Mutations in a minibinder against a cyanobacterial 8-oxo-dGTP diphosphatase

The binder covers a mixed surface on 8-oxo-dGTP diphosphatase from Cyanobacteriota: a largely nonpolar loop, strands bearing valines and a histidine, and several glutamates and lysines.

Target sequence: MVQVAIAIIHQNDRYLLQLRDNIPTIVYPGCWGLFGGHLEVGETPEEALVREIKEEIDYDVVNFSKFASYEDNKVTRHVFILPLTVKINQLTLKEGWDFALVSANDIREGKIYSHKANQMQPLGDIHHKILLDYLS

Starting binder, 85 residues: SRLRRLLATRRFGAAFDTLDSLAQSFDRLTAGEKRRLLAAAQRVADQASRNPDVPPKLKRKIRRVELFVLVKVDDDDDNNGSAGQ

Binder helix 1 meets target Thr25, helix 2 meets target Val41, and helix 3 supplies most of the interface. All structures and binding outcomes here are computed, not measured. Each design mutates the current lead, initially the starting binder.

Design 1 is L67N/G81R. Binder Leu67, in helix 3, rests against target Val27 and His38, while loop residue Gly81 has no lasting contact. Is this pair likely to make the binder stickier?

Prediction: No, likely much less sticky. No reliable binding pose emerges. A polar amide probably suits the leucine's site poorly, though the two mutations are not separated here.

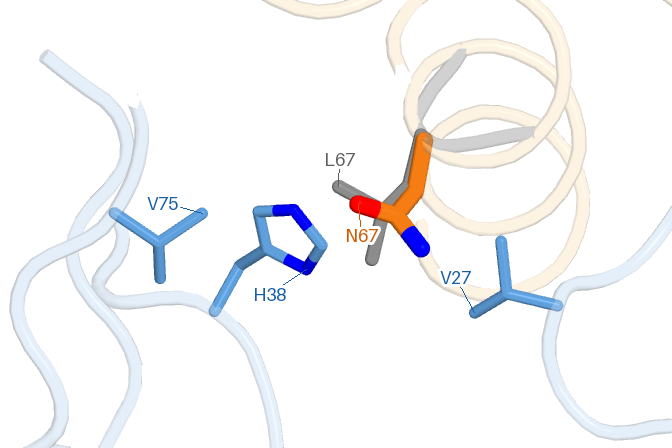
L67N is overlaid on the earlier pose near target Val27, His38 and Val75, with the old side chain gray, the new one orange and target residues blue. In every panel, a dashed line is a polar contact in that particular model; the text follows the consensus of the predictions, so the two can differ.

Design 2, L67A, changes only the leucine lying against target Val27 and His38. If the budget covers only variants that improve binding, does it qualify?

Prediction: It doesn't; expected binding drops sharply. Again the binder cannot be placed with confidence. Alanine is nonpolar, but presumably too short to fill the space.

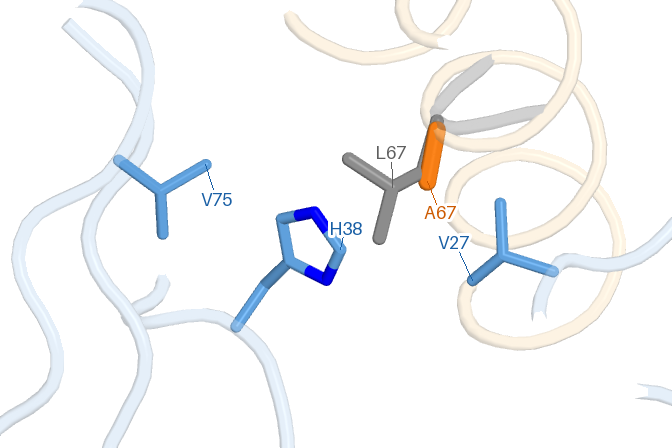
L67A is overlaid on the earlier pose near target Val27, His38 and Val75.

Design 3, D74S, replaces a helix 3 aspartate that leans on target Lys74. What happens to complex formation?

Prediction: It is predicted to be strongly favoured, and this becomes the current lead. Ser74 keeps the same contact, which alone does not explain the gain. Elsewhere, binder Ser49 gains a hydrogen bond to target Glu40, and binder Lys57 and Arg63 form salt bridges with target Glu95 and Glu40, respectively. The binder may settle better as a whole.

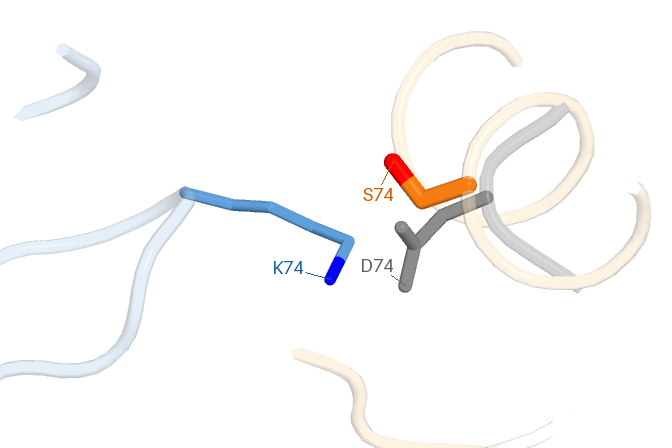
D74S is shown beside target Lys74.

Design 4, L67K, puts lysine where leucine meets target Val27 and His38. Is the binder likely to be stickier?

Prediction: No, likely far less sticky. It finds no dependable pose. Lysine has the length that alanine lacks, but burying its charge is probably costly.

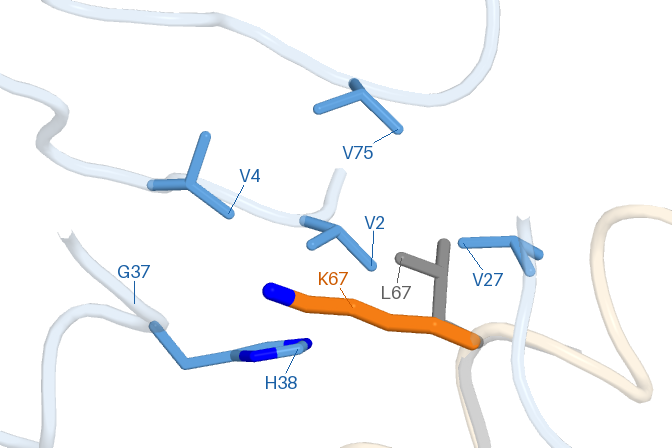
L67K is overlaid on the earlier pose among target residues including Val2, Val27, His38 and Val75.

Design 5 is L70Q/S82R. Binder Leu70, in helix 3, lies against target Lys74, and loop residue Ser82 grazes target Asp72 and Lys74. Does the pair earn a place in a budget reserved for better binders?

Prediction: It doesn't; computed binding falls steeply. Gln70 hydrogen-bonds to the backbone of target Lys74, Arg82 remains peripheral, and binder Arg60 loses a salt bridge to target Glu56. The hydrogen bond may be poor compensation for nonpolar packing, but either mutation could be responsible.

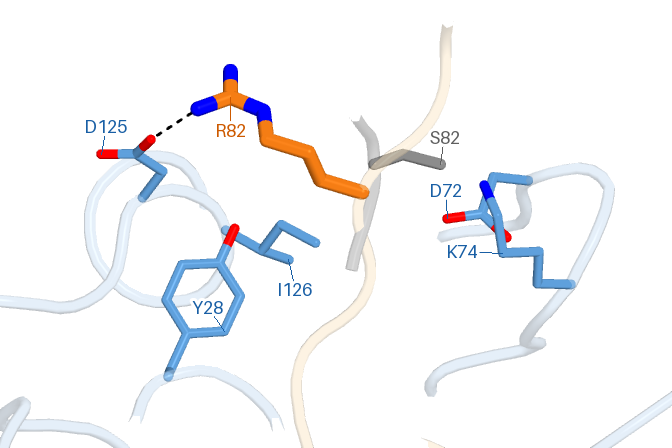
S82R is shown with target residues including Tyr28, Asp72 and Lys74.

Design 6 is A23G/A83L. Binder Ala23, in helix 1, touches target Thr25; loop residue Ala83 touches target Tyr28 and makes a backbone hydrogen bond to target Arg77. How does complex formation respond?

Prediction: It is predicted to be essentially unaffected, so the current lead stays. Gly23 only brushes target Thr25, and Leu83 has no stable partner, suggesting that the alanines' contacts contribute little.

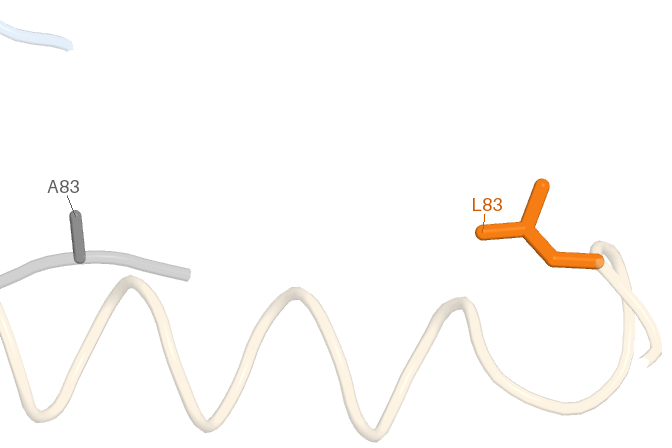
A83L is shown with the old binder overlaid on the new pose and no target residue near enough to draw.

Design 7 is R63Y. Binder Arg63, in helix 3, rests on target His38 and forms a salt bridge with target Glu40. Is tyrosine likely to make the binder stickier?

Prediction: Yes, likely stickier, and the mutation is carried forward. Tyr63 lies against both residues and hydrogen-bonds to the glutamate. Binder Lys59 now pairs with target Glu40 and binder Gln85 reaches target Gly124, while binder Ser49 and Arg64 lose their links to target Glu40 and Glu95. The ring plausibly offers broader packing while preserving a polar contact.

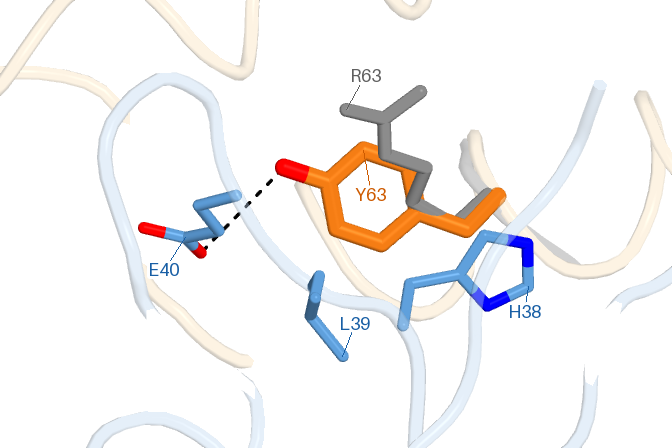
R63Y is shown with target His38, Leu39 and Glu40.

Design 8, E66D, shortens a helix 3 glutamate that only skims target Val2 and His38. Does it qualify if only improvements are funded?

Prediction: It doesn't; modelled binding is flat. Asp66 keeps the charge but has no persistent contact, so there was probably little to lose.

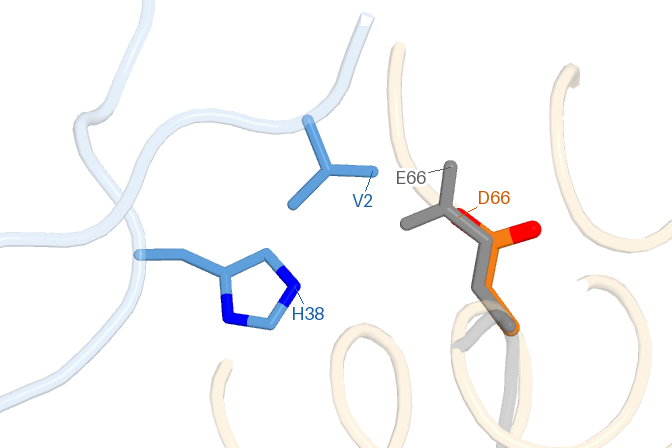
E66D is shown with target Val2 and His38.

Design 9 is Q24L/R64N. Binder Gln24, in helix 1, touches target Thr25; Arg64, in helix 3, touches target Ile26 and forms a salt bridge with target Asp21. What is the effect on complex formation?

Prediction: It is predicted to be favoured, making this the current lead. Leu24 covers target Pro24 and Thr25, binder Asp20 adds packing against that threonine, and Asn64 keeps the Ile26 contact without the salt bridge. Leucine may suit this largely nonpolar target loop, though neither mutation can be credited alone.

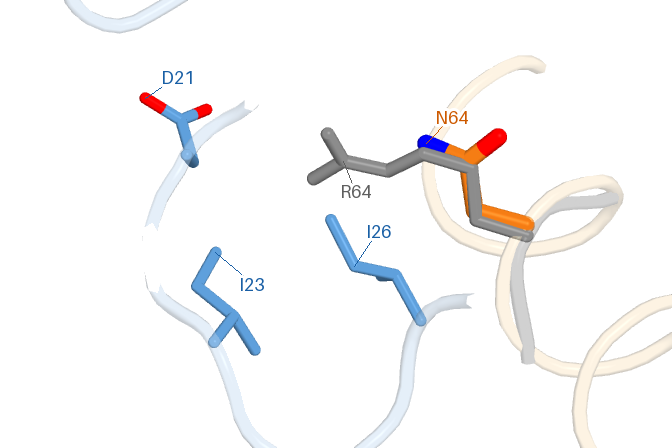
R64N is shown with target Asp21, Ile23 and Ile26.

Design 10 is S49W. Binder Ser49, in helix 2, sits against target Val41 and hydrogen-bonds to its backbone. Is tryptophan likely to give a stickier binder?

Prediction: No, likely much less sticky. Trp49 contacts target Glu40 and Val41 and bonds instead to the backbone of target Leu39, while binder Arg50 loses touch with the valine. The bulky ring may disturb the seating of helix 2.

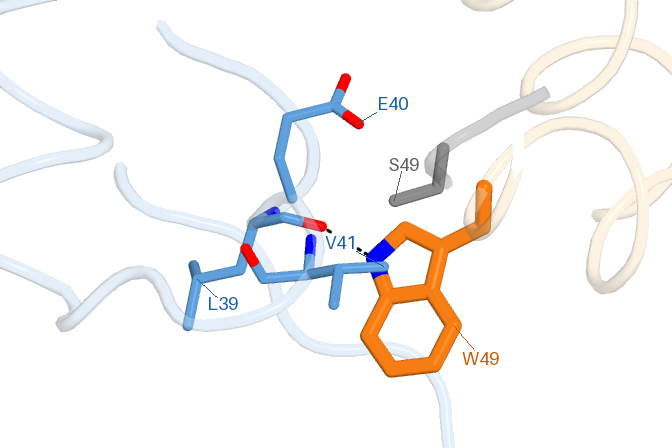
S49W is shown with target Leu39, Glu40 and Val41.

Design 11 is A23L/Y63Q. Binder Ala23 touches target Thr25, and Tyr63 both packs and hydrogen-bonds with target His38 and Glu40. Does this pair merit a budget meant for tighter binding?

Prediction: It doesn't; predicted binding goes far down. Leu23 still meets target Thr25, and Gln63 retains target His38 but not Glu40. Binder Leu24 and Val71 lose target Pro24 and Lys74, although binder Phe68, Leu70 and Gln85 gain contacts. Loss of the ring, crowding at position 23, or both could be to blame.

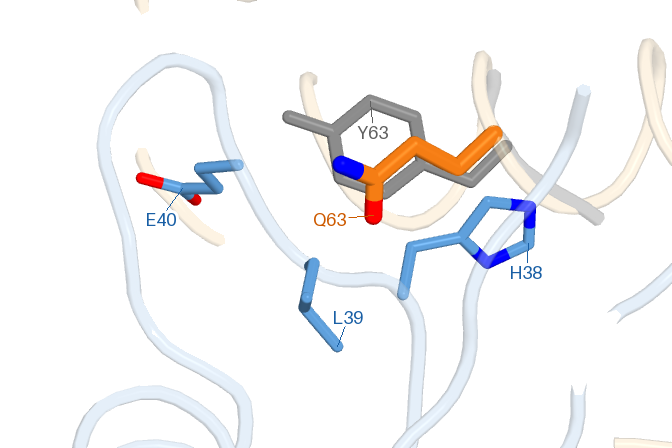
Y63Q is shown with target His38, Leu39 and Glu40.

Design 12 is L67M/S74D. Binder Leu67 contacts target Val27 and His38, and Ser74 contacts target Lys74. How does complex formation fare?

Prediction: It is predicted to stay about the same, and neither mutation is kept. Met67 nestles among target Val2, Val27 and Val75, while Asp74 now forms a salt bridge with target Lys74. Methionine appears to be an acceptable nonpolar substitute. It might also offset a cost of restoring aspartate, or aspartate may simply fit better in this setting.

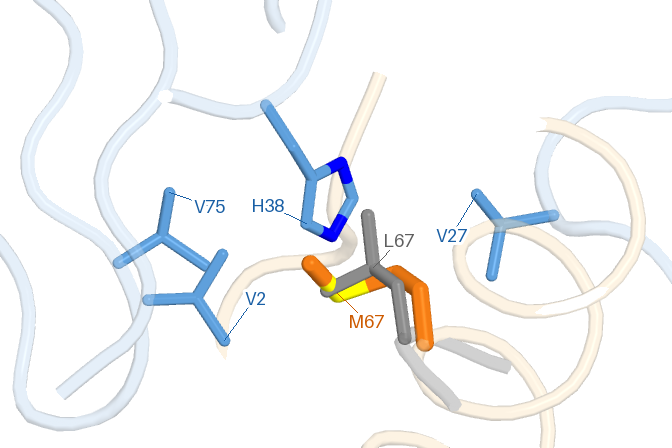
L67M is shown with target Val2, Val27, His38 and Val75.

Design 13, K59G, replaces the helix 3 lysine that forms a salt bridge with target Glu40. Is the result likely to be stickier?

Prediction: No, likely far less sticky. The binder has no trustworthy pose. Glycine removes the charge and tends to destabilize helices, and either effect could matter.

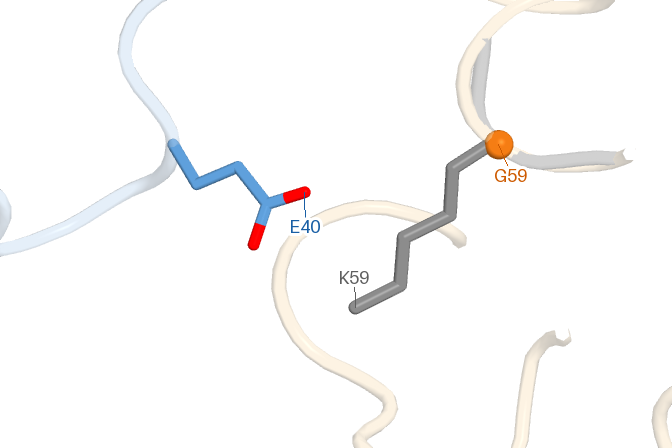
K59G is overlaid on the earlier pose beside target Glu40.

Design 14 is S49N/Y63T. Binder Ser49 bonds to the backbone of target Val41, and Tyr63 engages target His38 and Glu40. With funds only for improvements, does this pair qualify?

Prediction: It doesn't; expected binding goes down. Asn49 hardly reaches target Glu40 and Val41, and Thr63 keeps only its packing against target His38. Lost hydrogen bonds at either position may explain the decline.

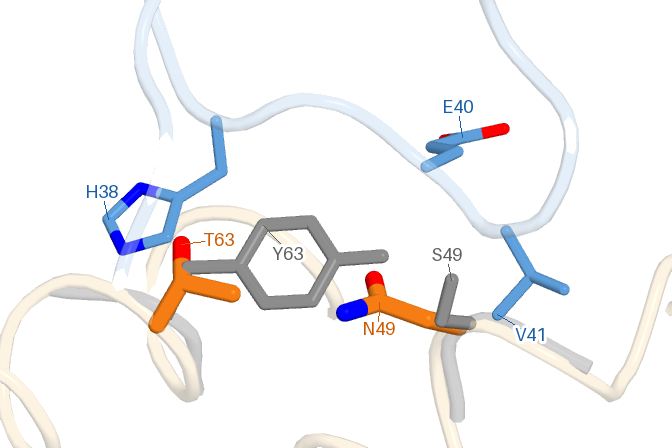
Y63T and S49N are shown with target His38, Glu40 and Val41.

Design 15 applies E66D to the current lead, which now carries Q24L/R64N. Binder Glu66 still just grazes target Val2 and His38. What happens to complex formation?

Prediction: It is predicted to be unaffected. Asp66 again makes no lasting contact, consistent with a position at the edge of the interface.

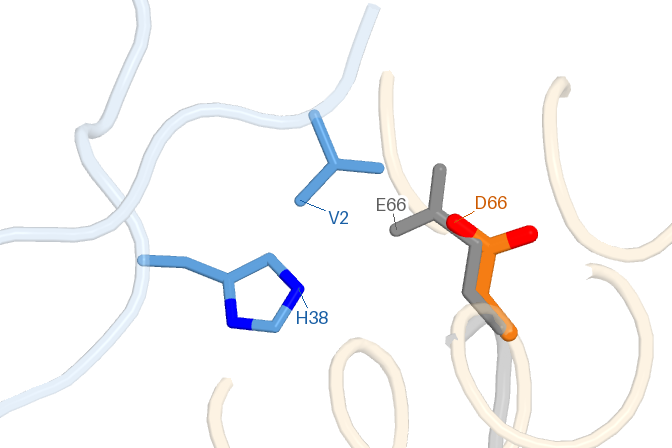
E66D appears beside target Val2 and His38.

Design 16 is R60H. Binder Arg60, in helix 3, forms salt bridges with target Glu52, Glu55 and Glu95. Is histidine likely to make the binder stickier?

Prediction: No, likely unchanged, so arginine stays. His60 packs and hydrogen-bonds with the same glutamates. Binder Pro56 gains contact with target Glu55, while binder Lys57 loses its salt bridge to target Glu95. Hydrogen bonds and packing can apparently stand in for charge pairing here.

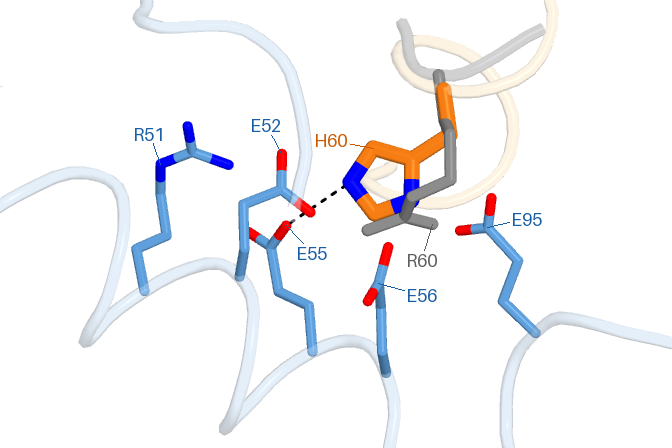
R60H is shown with target residues including Glu52, Glu55 and Glu95.

The best overall is design 9, which carries Q24L/R63Y/R64N/D74S and is predicted to bind far better than the starting binder, with a confidently modelled interface.

Final sequence: SRLRRLLATRRFGAAFDTLDSLALSFDRLTAGEKRRLLAAAQRVADQASRNPDVPPKLKRKIYNVELFVLVKVSDDDDNNGSAGQ

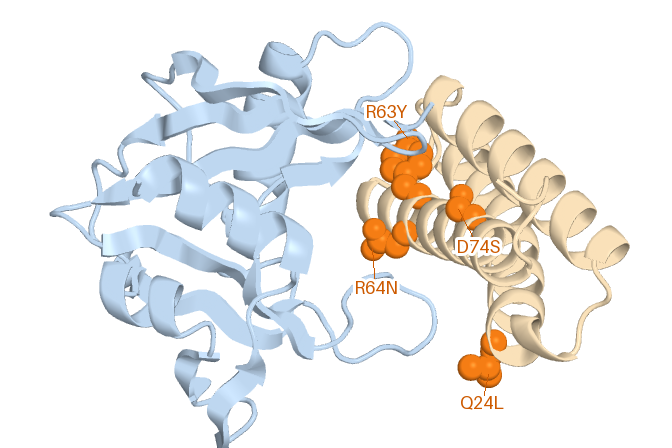
The final complex is shown with the target pale blue, the binder pale orange and side chains that differ from the start as orange spheres.

The predictions favour a binder anchored by helix 3, with a sizeable nonpolar side chain at position 67 against target Val27, tyrosine at 63 across target His38 and Glu40, and lysine at 59 beside that glutamate. Arginine or histidine at 60 suits the target's glutamate cluster, and serine at 74 is preferred to aspartate when changed alone. In helix 2, a small serine at 49 fits against target Val41. Paired mutations give more tentative support to leucine at 24 with asparagine at 64 along the target's nonpolar loop, and to leucine at 70 against target Lys74. The predictions disfavour a small, polar or charged residue at 67, glycine at 59 and a bulky ring at 49.